Antibody Fv designs against a bacterial SPOR domain-containing protein

A glycine in the middle of a glycine-rich loop, just past the end of a helix, was the most distinctive residue of the site on this bacterial SPOR domain-containing protein. With no side chain in the way, its backbone lay open to a binder. Structures and outcomes here were all computed, so the effects on binding, however plausible, remain predictions.

Target sequence: MPDAVKSRYVIQLERPGERVDMEFVRALLGGTGVELDAEYGPVPVNPGLGRFVVRGFASPEARALAERIPGIKFFADARQQPVD

Starting Fv: VH: QVQLTESGPGLVAPSQSLSITCTVSGFSLSSYEIHWVRQPPGKGLEWLVVIFMDGSGVYNSALKSRLSISKDNSKSQVFLKMNSLQTDDTAMYYCARRQPVFYWGQGTTLTVSS VL: DIELTQSPATLSVTPGDSVSLSCRASQSVSDELHWYQQKSHESPRLLIKYAKTLESGIPSRFSGSGSGTDFTLSINSVETEDFGMYFCQQDLKFPFTFGGGTKLEIK

Modelled complex:
């Protein structure tokens, strides 16, 4: 079987009380198969709620595994522009 | 100071079950995932399992039928159980904290021999 | 599973030589590739994270390069304390996997 098609996503994290930097995001998504865009984010969307976005590529299988993590949501890559 | 210390039975007979404990200090198990990795003598490293902050786990599929992982956050302990031991399960067993890369314990040796 | 193949299996060198160790992944791991040193009877020691980033406290003679499937650990002017085993490890996708190792030994 060929590899599953990977799609591009904006990935929202909502982790109240956590210090969200790229190392935190890499640790959180490690093992899922999500390939992060290391040059993008994490971009604050609502820091008071611990809400940040990153971008990456994921197969359906990688997305399904990552979505088991509390606070993770995937959106089609609409190139969101978070407010700082 | 972050520390991980493995403890286990040392020597077990084939077909028996193993329980190894990882005792951690300097951090909370509610904030970090813990992995188990083993290394047979003179050989490479093999990843076994992770237990996440919420207590759920992901297992190496080659060993999944024989492994279980659990923890007690209040005791700062993670427990690895392995059933149906064979001589090729002889190895050094490590627990490690990951965020974002492994911070390793000292390891504990398991010998499976009749 | 993502297989990591390290080569060569053994490097015999004199202190002062410069060496390169190879790690090849069976499918892309992006930059999720880490390098460890392991001395006899010790736990692994992190050298390089994310293919290229030197871990704090590691001598600058160590460096990493590559992305995707082909990765290299380089040691410029090997010192006597550098002899031992070197492993690569990927953490892009479960199960996490390690290379079989390269032994760096004194000639």
């Amino acid at each position: 079987m060929p590899d599953a098609v990977k799609s591009r996503y904006v990935i929202q994290l909502e982790r109240p009380g956590e210090r969200v930097d790229m190392e935190f995001v890499r640790a959180l998504l490690g093992g899922t198969g999500v390939e992060l865009d290391a040059e993008y984010g994490p971009v604050p969307v609502n820091p008071g709620l611990g809400r940040f976005v990153v971008r990456g590529f994921a197969s359906p299988e990688a997305r399904a595994l990552a979505e088991r993590i509390p606070g993770i949501k995937f959106f089609a890559d609409a190139r969101q522009q978070p407010v700082d | 100071q972050v520390q991980l210390t493995e403890s286990g039975p040392g020597l077990v007979a084939p077909s028996q079950s193993l329980s190894i404990t990882c005792t951690v200090s300097g951090f909370s198990l509610s904030s970090y995932e813990i992995h188990w990795v083993r290394q047979p003598p003179g050989k490479g490293l093999e990843w076994l399992v992770v237990i996440f902050m919420d207590g759920s786990g992901v297992y190496n599929s080659a060993l999944k039928s024989r492994l279980s992982i659990s923890k007690d956050n209040s005791k700062s302990q993670v427990f690895l159980k392995m059933n149906s031991l064979q001589t090729d399960d002889t190895a050094m067993y490590y627990c490690a904290r990951r965020q974002p890369v492994f911070y390793w314990g000292q390891g504990t040796t398991l010998t499976v021999s009749s | 599973d993502i297989e990591l193949t390290q080569s060569p299996a053994t490097l015999s060198v004199t202190p002062g030589d410069s060496v390169s160790l190879s790690c090849r992944a069976s499918q892309s791991v992006s930059d999720e590739l880490h390098w460890y040193q392991q001395k006899s009877h010790e736990s692994p020691r992190l050298l390089i994270k994310y293919a290229k980033t030197l871990e704090s406290g590691i001598p600058s003679r160590f460096s990493g390069s590559g992305s995707g499937t082909d990765f290299t650990l380089s040691i410029n002017s090997v010192e006597t304390e550098d002899f031992g085993m070197y492993f690569c490890q990927q953490d892009l996708k479960f199960p996490f996997t390690f290379g079989g190792g390269t032994k760096l030994e004194i000639k």

HC and LC mark the antibody's heavy and light chains, each numbered sequentially, and residues without either label belong to the target. At the start, LC CDR3 ran along the loop from Gly30 to Gly33, hydrogen bonding to the backbone of the central Gly31 and of Gly33. On the adjoining helix, LC Asp31, LC Glu32 and LC Tyr50 met Arg26, LC Lys49 paired with Glu23, and HC CDR3 touched Glu23 and Ala27. Each trial was made from, and compared with, the best design so far.

Trial 1. The mutation LC L92R was made in CDR3, and the predicted outcome for binding was a decline. LC Leu92 had rested against Gly33 and formed backbone hydrogen bonds with Gly31 and Gly33. The variant could not be placed on the target with confidence, so its contacts were unknown. A long, charged arginine may have been a poor cover for a glycine surface that offered it no countercharge. Leucine was kept.

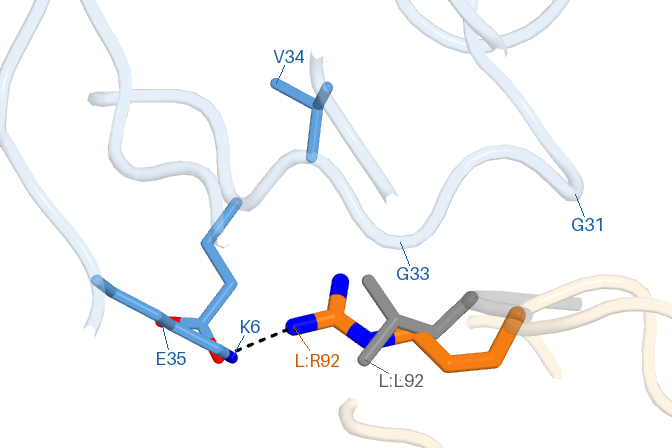
LC L92R near Gly31, Gly33, Val34 and Glu35, with the old side chain in gray, the new one in orange and target residues in blue. Each close-up shows one of several predicted models, with close polar atoms joined by dashes; only those that persist from model to model count as bonds in the text.

Trial 2. The predicted effect of LC K93S + LC F94I, both in CDR3, was detrimental. LC Lys93 had lain against Gly33, while LC Phe94 had covered Gly31 and hydrogen bonded to it, backbone to backbone. No reliable pose emerged for the variant. Shortening the lysine and trading a flat ring for a branched side chain could each have loosened the fit, but their effects could not be separated. Neither was kept.

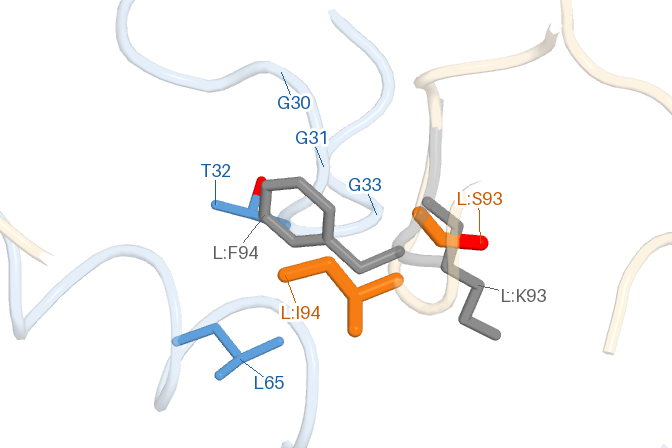
LC K93S + LC F94I beside Gly30, Gly31, Thr32, Gly33 and Leu65.

Trial 3. The LC D31S variant, altered in CDR1, was predicted to engage the target about as strongly as the best design so far. The aspartate had formed a salt bridge with Arg26, whereas serine only grazed that residue. The bridge was apparently worth little, as is common when water competes for both charges. Aspartate stayed.

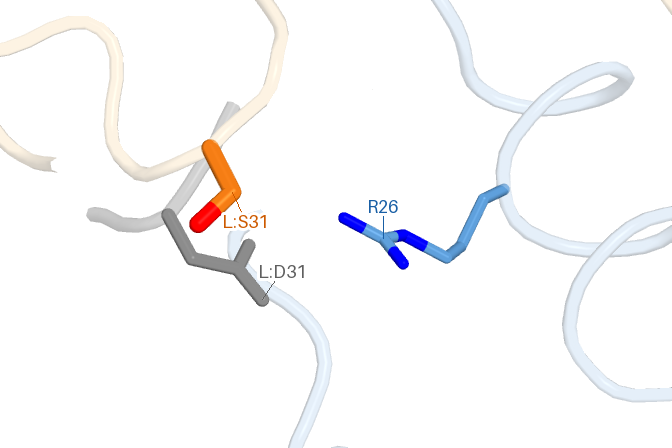
LC D31S next to Arg26.

Trial 4. LC Y50Q + LC F96E, in CDR2 and CDR3 respectively, seemed to hurt predicted binding. LC Tyr50 had leaned on Arg26, and LC Phe96 on Gly30 and Gly31. The variant's position on the target was uncertain. Aromatic rings suit both an arginine's flat end and exposed peptide bonds, and a glutamate against the glycines would probably have shed water without finding a partner. Either mutation could have been responsible, and both were dropped.

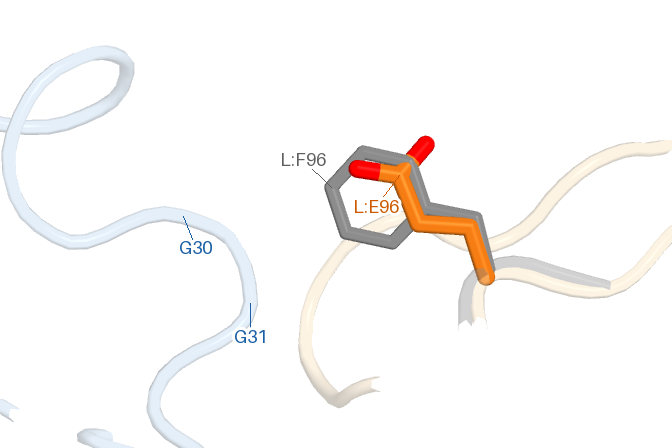
LC F96E near Gly30 and Gly31, with the variant laid onto the earlier design's pose.

Trial 5. HC S31W + HC F52L, in CDR1 and CDR2 respectively, was predicted to enhance affinity. Neither original residue had made steady contact with the target. HC Trp31 now lay against Arg15 and Pro70, with its backbone hydrogen bonded to Arg15, while HC Leu52 only brushed Leu65 and Arg68. Their neighbours joined in: HC Tyr32 hydrogen bonded to Glu18, HC Met53 met Ile69, and HC Asp54 formed a salt bridge with Arg68. The broad indole ring suited the arginine and proline surfaces, though the smaller leucine may also have let the heavy chain settle closer. The pair was carried forward.

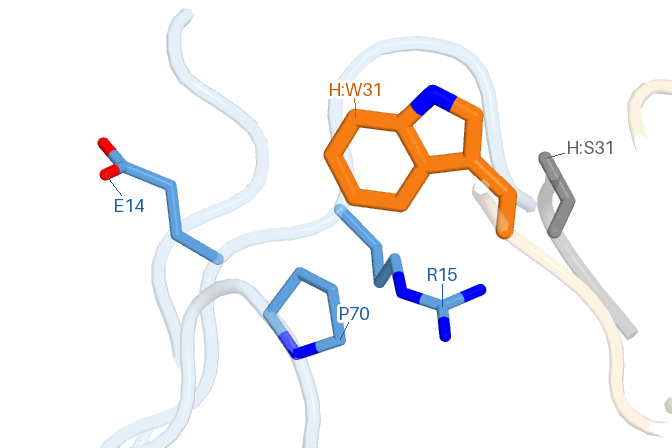
HC S31W near Glu14, Arg15 and Pro70, with the old binder laid onto the new pose.

Trial 6. Introducing HC W31H + LC Y50R, in HC CDR1 and LC CDR2, sharply decreased the predicted affinity. The mutations removed the tryptophan from Arg15 and Pro70 and the tyrosine from Arg26, and the variant had no dependable pose. Histidine offers a much smaller ring, and the new arginine may have been repelled by Arg26. The share due to each was unknown, and both were discarded.

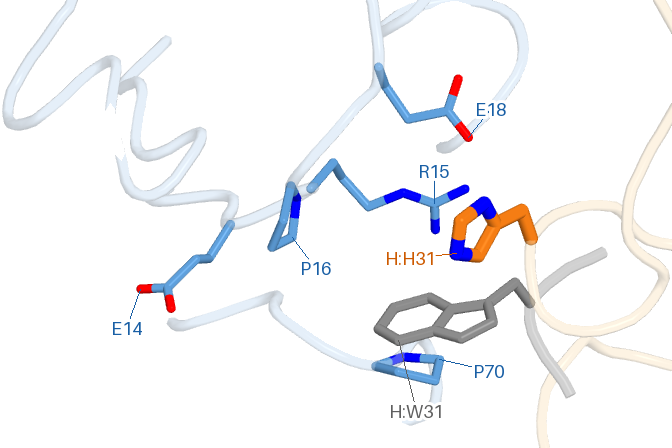
HC W31H among Glu14, Arg15, Pro16, Glu18 and Pro70.

Trial 7. The heavy chain received HC E33K + HC M53E, in CDR1 and CDR2, and the computed outcome for binding was an improvement. HC Glu33 had only skimmed Gly30, but the lysine hydrogen bonded to the backbone of Leu28. Free carbonyls at the end of a helix tend to favor a positive donor over a carboxylate, which may have helped. HC Glu53 lay against Ile69 and Pro70 as the methionine had, and LC Leu92 lost a backbone hydrogen bond it had by then formed with Thr32. Both mutations were kept, with neither tested alone.

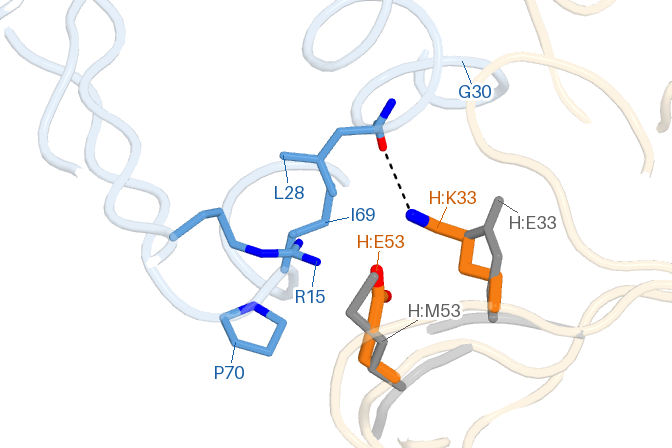
HC E33K + HC M53E with Arg15, Leu28, Gly30, Ile69 and Pro70.

Trial 8. The modelled effect of LC D91S, in CDR3, was favorable. Serine kept the backbone hydrogen bond that aspartate had made with Gly31, and the neighbouring LC Leu92 regained its bond with Thr32. Neither side chain made a direct contact, so the benefit was probably indirect, with a small, neutral residue perhaps letting the loop sit better. Serine was carried forward.

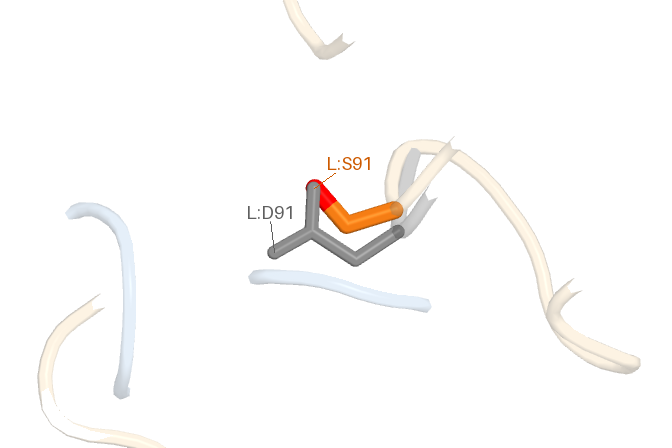
LC D91S, with no target residue close enough to be drawn.

Trial 9. The HC S56T variant, altered in CDR2, was expected to bind about as strongly as the best design so far. Both residues hydrogen bonded to Arg68, and threonine also pressed against it. The shared hydroxyl seemed sufficient, with the extra methyl group adding little. Serine stayed.

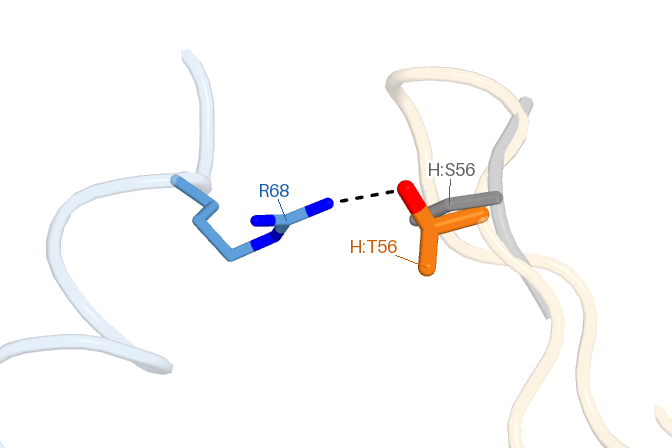
HC S56T next to Arg68.

Trial 10. HC R98Q + HC Q99Y, both in CDR3, seemed to help predicted binding. HC Arg98 at this stage simply rested on Ala27, whereas glutamine hydrogen bonded to the backbone of Ala27 and Gly30. HC Gln99 had made only slight contact with Phe24 and Ala27, but tyrosine spread across Glu23, Phe24 and Ala27, while HC Pro100 lost contact with Glu23. An amide suited the exposed backbone and a ring suited the largely nonpolar helix face, so either could have contributed. Both were kept.

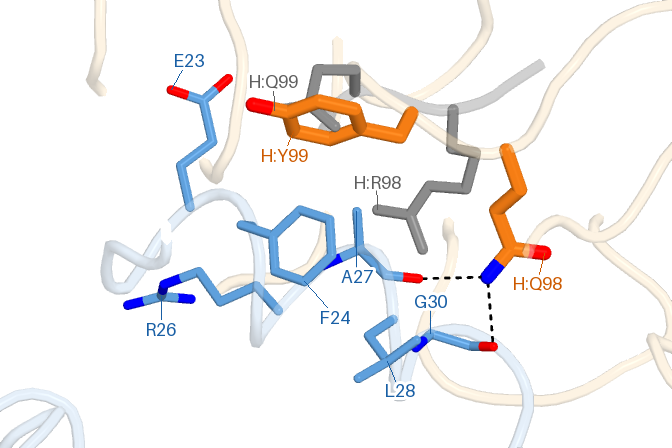
HC R98Q + HC Q99Y against Glu23, Phe24, Arg26, Ala27, Leu28 and Gly30.

Trial 11. LC S91I + LC F94Y, both in CDR3, was predicted to reduce affinity substantially. Both positions kept their backbone hydrogen bonds with Gly31. LC Tyr94 still covered Gly31 and added a hydrogen bond to the Gly30 backbone, but lost the contact that phenylalanine had by then made with Leu65. HC Tyr99 shifted from Glu23 toward Leu28, and LC Glu32 formed a salt bridge with Arg26. These contacts did not explain so large a drop, though isoleucine may have crowded the loop or the hydroxyl may have suited Leu65 poorly. Neither mutation was kept.

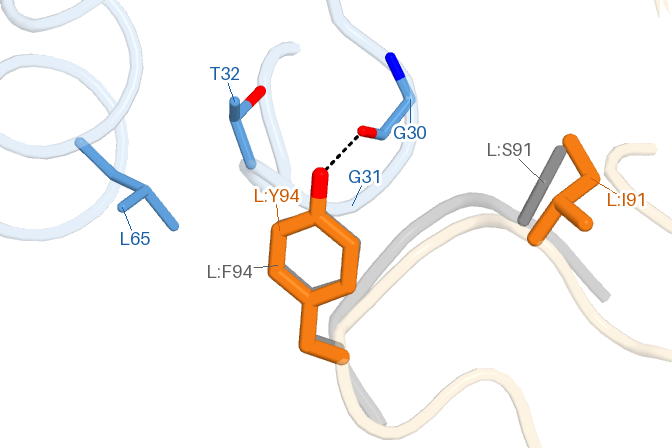
LC S91I + LC F94Y near Gly30, Gly31, Thr32 and Leu65.

Trial 12. Introducing HC Y99V + LC K49R, in HC CDR3 and the LC framework, left the predicted affinity essentially unchanged. Valine kept the contacts with Phe24 and Ala27 and exchanged Glu23 for Leu28. LC Arg49 lay against Glu23 and formed a salt bridge just as lysine had, while HC Lys33 lost its hydrogen bond to Leu28. Unless opposing effects cancelled, a smaller hydrophobic residue could serve on the helix and either positive residue could pair with Glu23. The pair was not adopted.

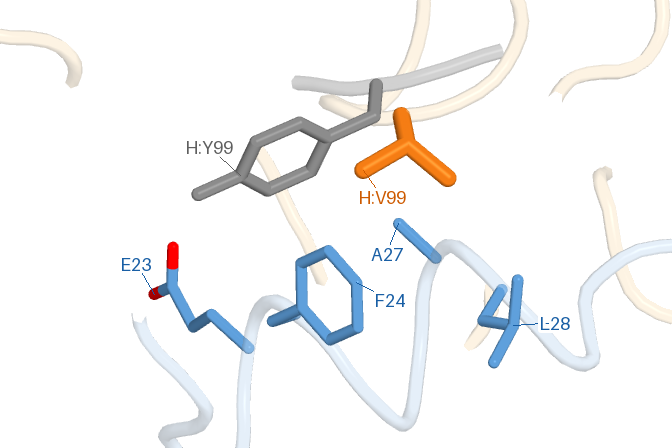
HC Y99V facing Glu23, Phe24, Ala27 and Leu28.

Trial 13. The mutations HC K33I + LC K93H were made in HC CDR1 and LC CDR3, and the predicted outcome for binding was a steep decline. Isoleucine could not replace the lysine's hydrogen bond to Leu28 and made no steady contact, while LC His93 still lay against Gly33. HC Glu53 gained a salt bridge with Arg15, and HC Tyr99 lost contact with Glu23. The Leu28 bond had also vanished in trial 12 with no net cost, so it was unlikely to be the whole explanation. Losing either positive charge may have mattered, and both lysines stayed.

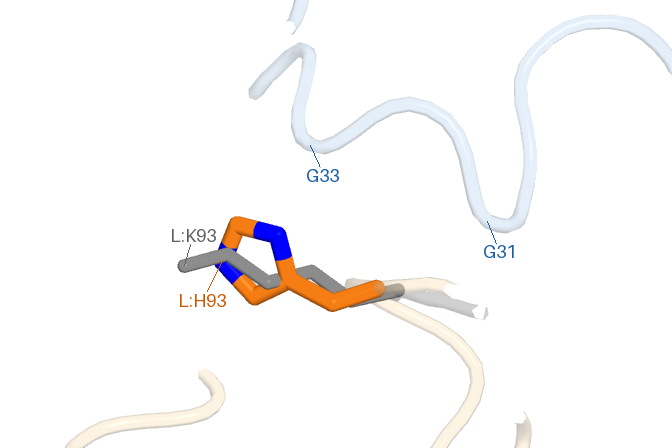
LC K93H beside Gly31 and Gly33.

Trial 14. The computed effect of LC D31W, in CDR1, on binding was about neutral. The salt bridge with Arg26 disappeared, and tryptophan found no lasting contact in its place. As in trial 3, the bridge appeared dispensable, and the position seemed open enough to accept a bulky ring. Aspartate was retained.

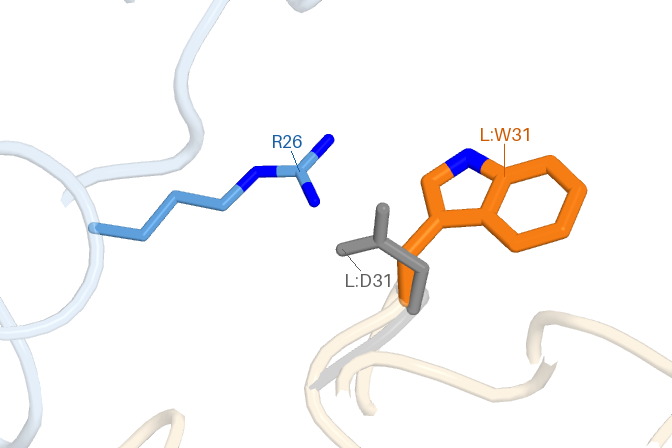
LC D31W near Arg26.

Trial 15. The LC D31T + LC F96L variant, altered in CDR1 and CDR3, was predicted to engage the target about as strongly as the best design so far. Threonine replaced the salt bridge to Arg26 with a hydrogen bond, and LC Glu32 formed a bridge to that arginine. LC Leu96 only grazed Gly31, where phenylalanine had covered Gly30 and Gly31. The ring thus seemed replaceable by a smaller nonpolar group, at least in this combination. Neither mutation was adopted.

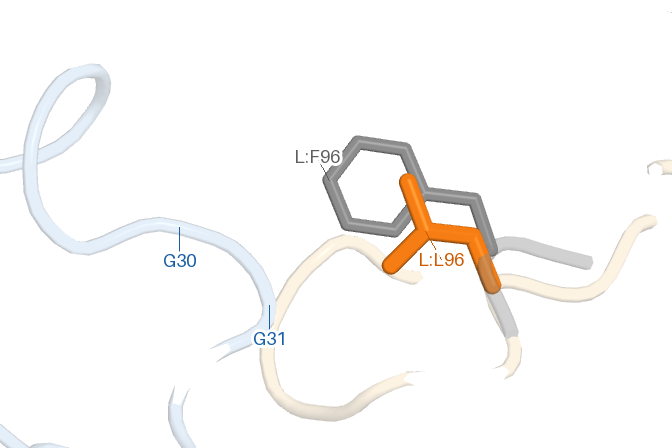
LC F96L near Gly30 and Gly31.

The best design overall came from trial 10 and carried HC S31W + HC E33K + HC F52L + HC M53E + HC R98Q + HC Q99Y + LC D91S. It was predicted to bind far better than the starting Fv, with a confidently modelled interface.

Final Fv: VH: QVQLTESGPGLVAPSQSLSITCTVSGFSLSWYKIHWVRQPPGKGLEWLVVILEDGSGVYNSALKSRLSISKDNSKSQVFLKMNSLQTDDTAMYYCARQYPVFYWGQGTTLTVSS VL: DIELTQSPATLSVTPGDSVSLSCRASQSVSDELHWYQQKSHESPRLLIKYAKTLESGIPSRFSGSGSGTDFTLSINSVETEDFGMYFCQQSLKFPFTFGGGTKLEIK

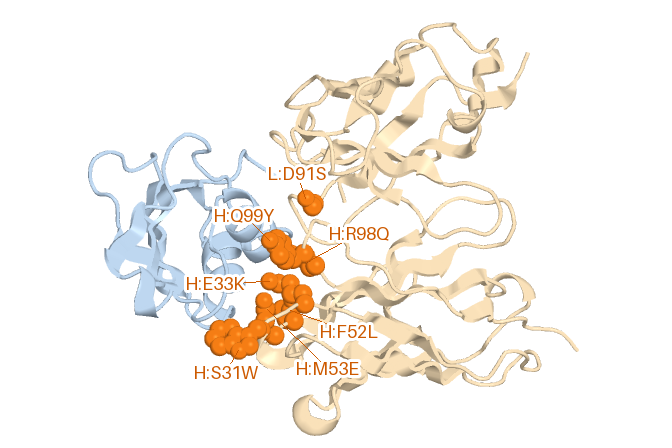
The whole final complex, with the target in pale blue, the binder in pale orange and the side chains that differ from the start as orange spheres.

The predictions favored a binder that gripped the glycine loop through its backbone, with a small, neutral LC Ser91, a nonpolar LC Leu92, LC Lys93 against Gly33, LC Phe94 over Gly31 and Leu65, and a nonpolar residue at LC 96. Along the helix, they favored donors at HC 33 and HC 98 for the exposed backbone, a hydrophobic residue at HC 99 on Phe24 and Ala27, a positive charge at LC 49 for Glu23, and LC Tyr50 against Arg26. The heavy chain widened the interface with HC Trp31 on Arg15 and Pro70, HC Tyr32 at Glu18, HC Glu53 on Ile69 and Pro70, and HC Asp54 and a hydroxyl at HC 56 for Arg68. LC 31 tolerated every replacement tried.

The clearest mutation to avoid was arginine at LC 92. The predictions also argued against a charge at LC 96, bulk at LC 91, a smaller ring at HC 31, and replacing HC Lys33, LC Tyr50, LC Lys93 or LC Phe94, although that evidence came only from paired mutations.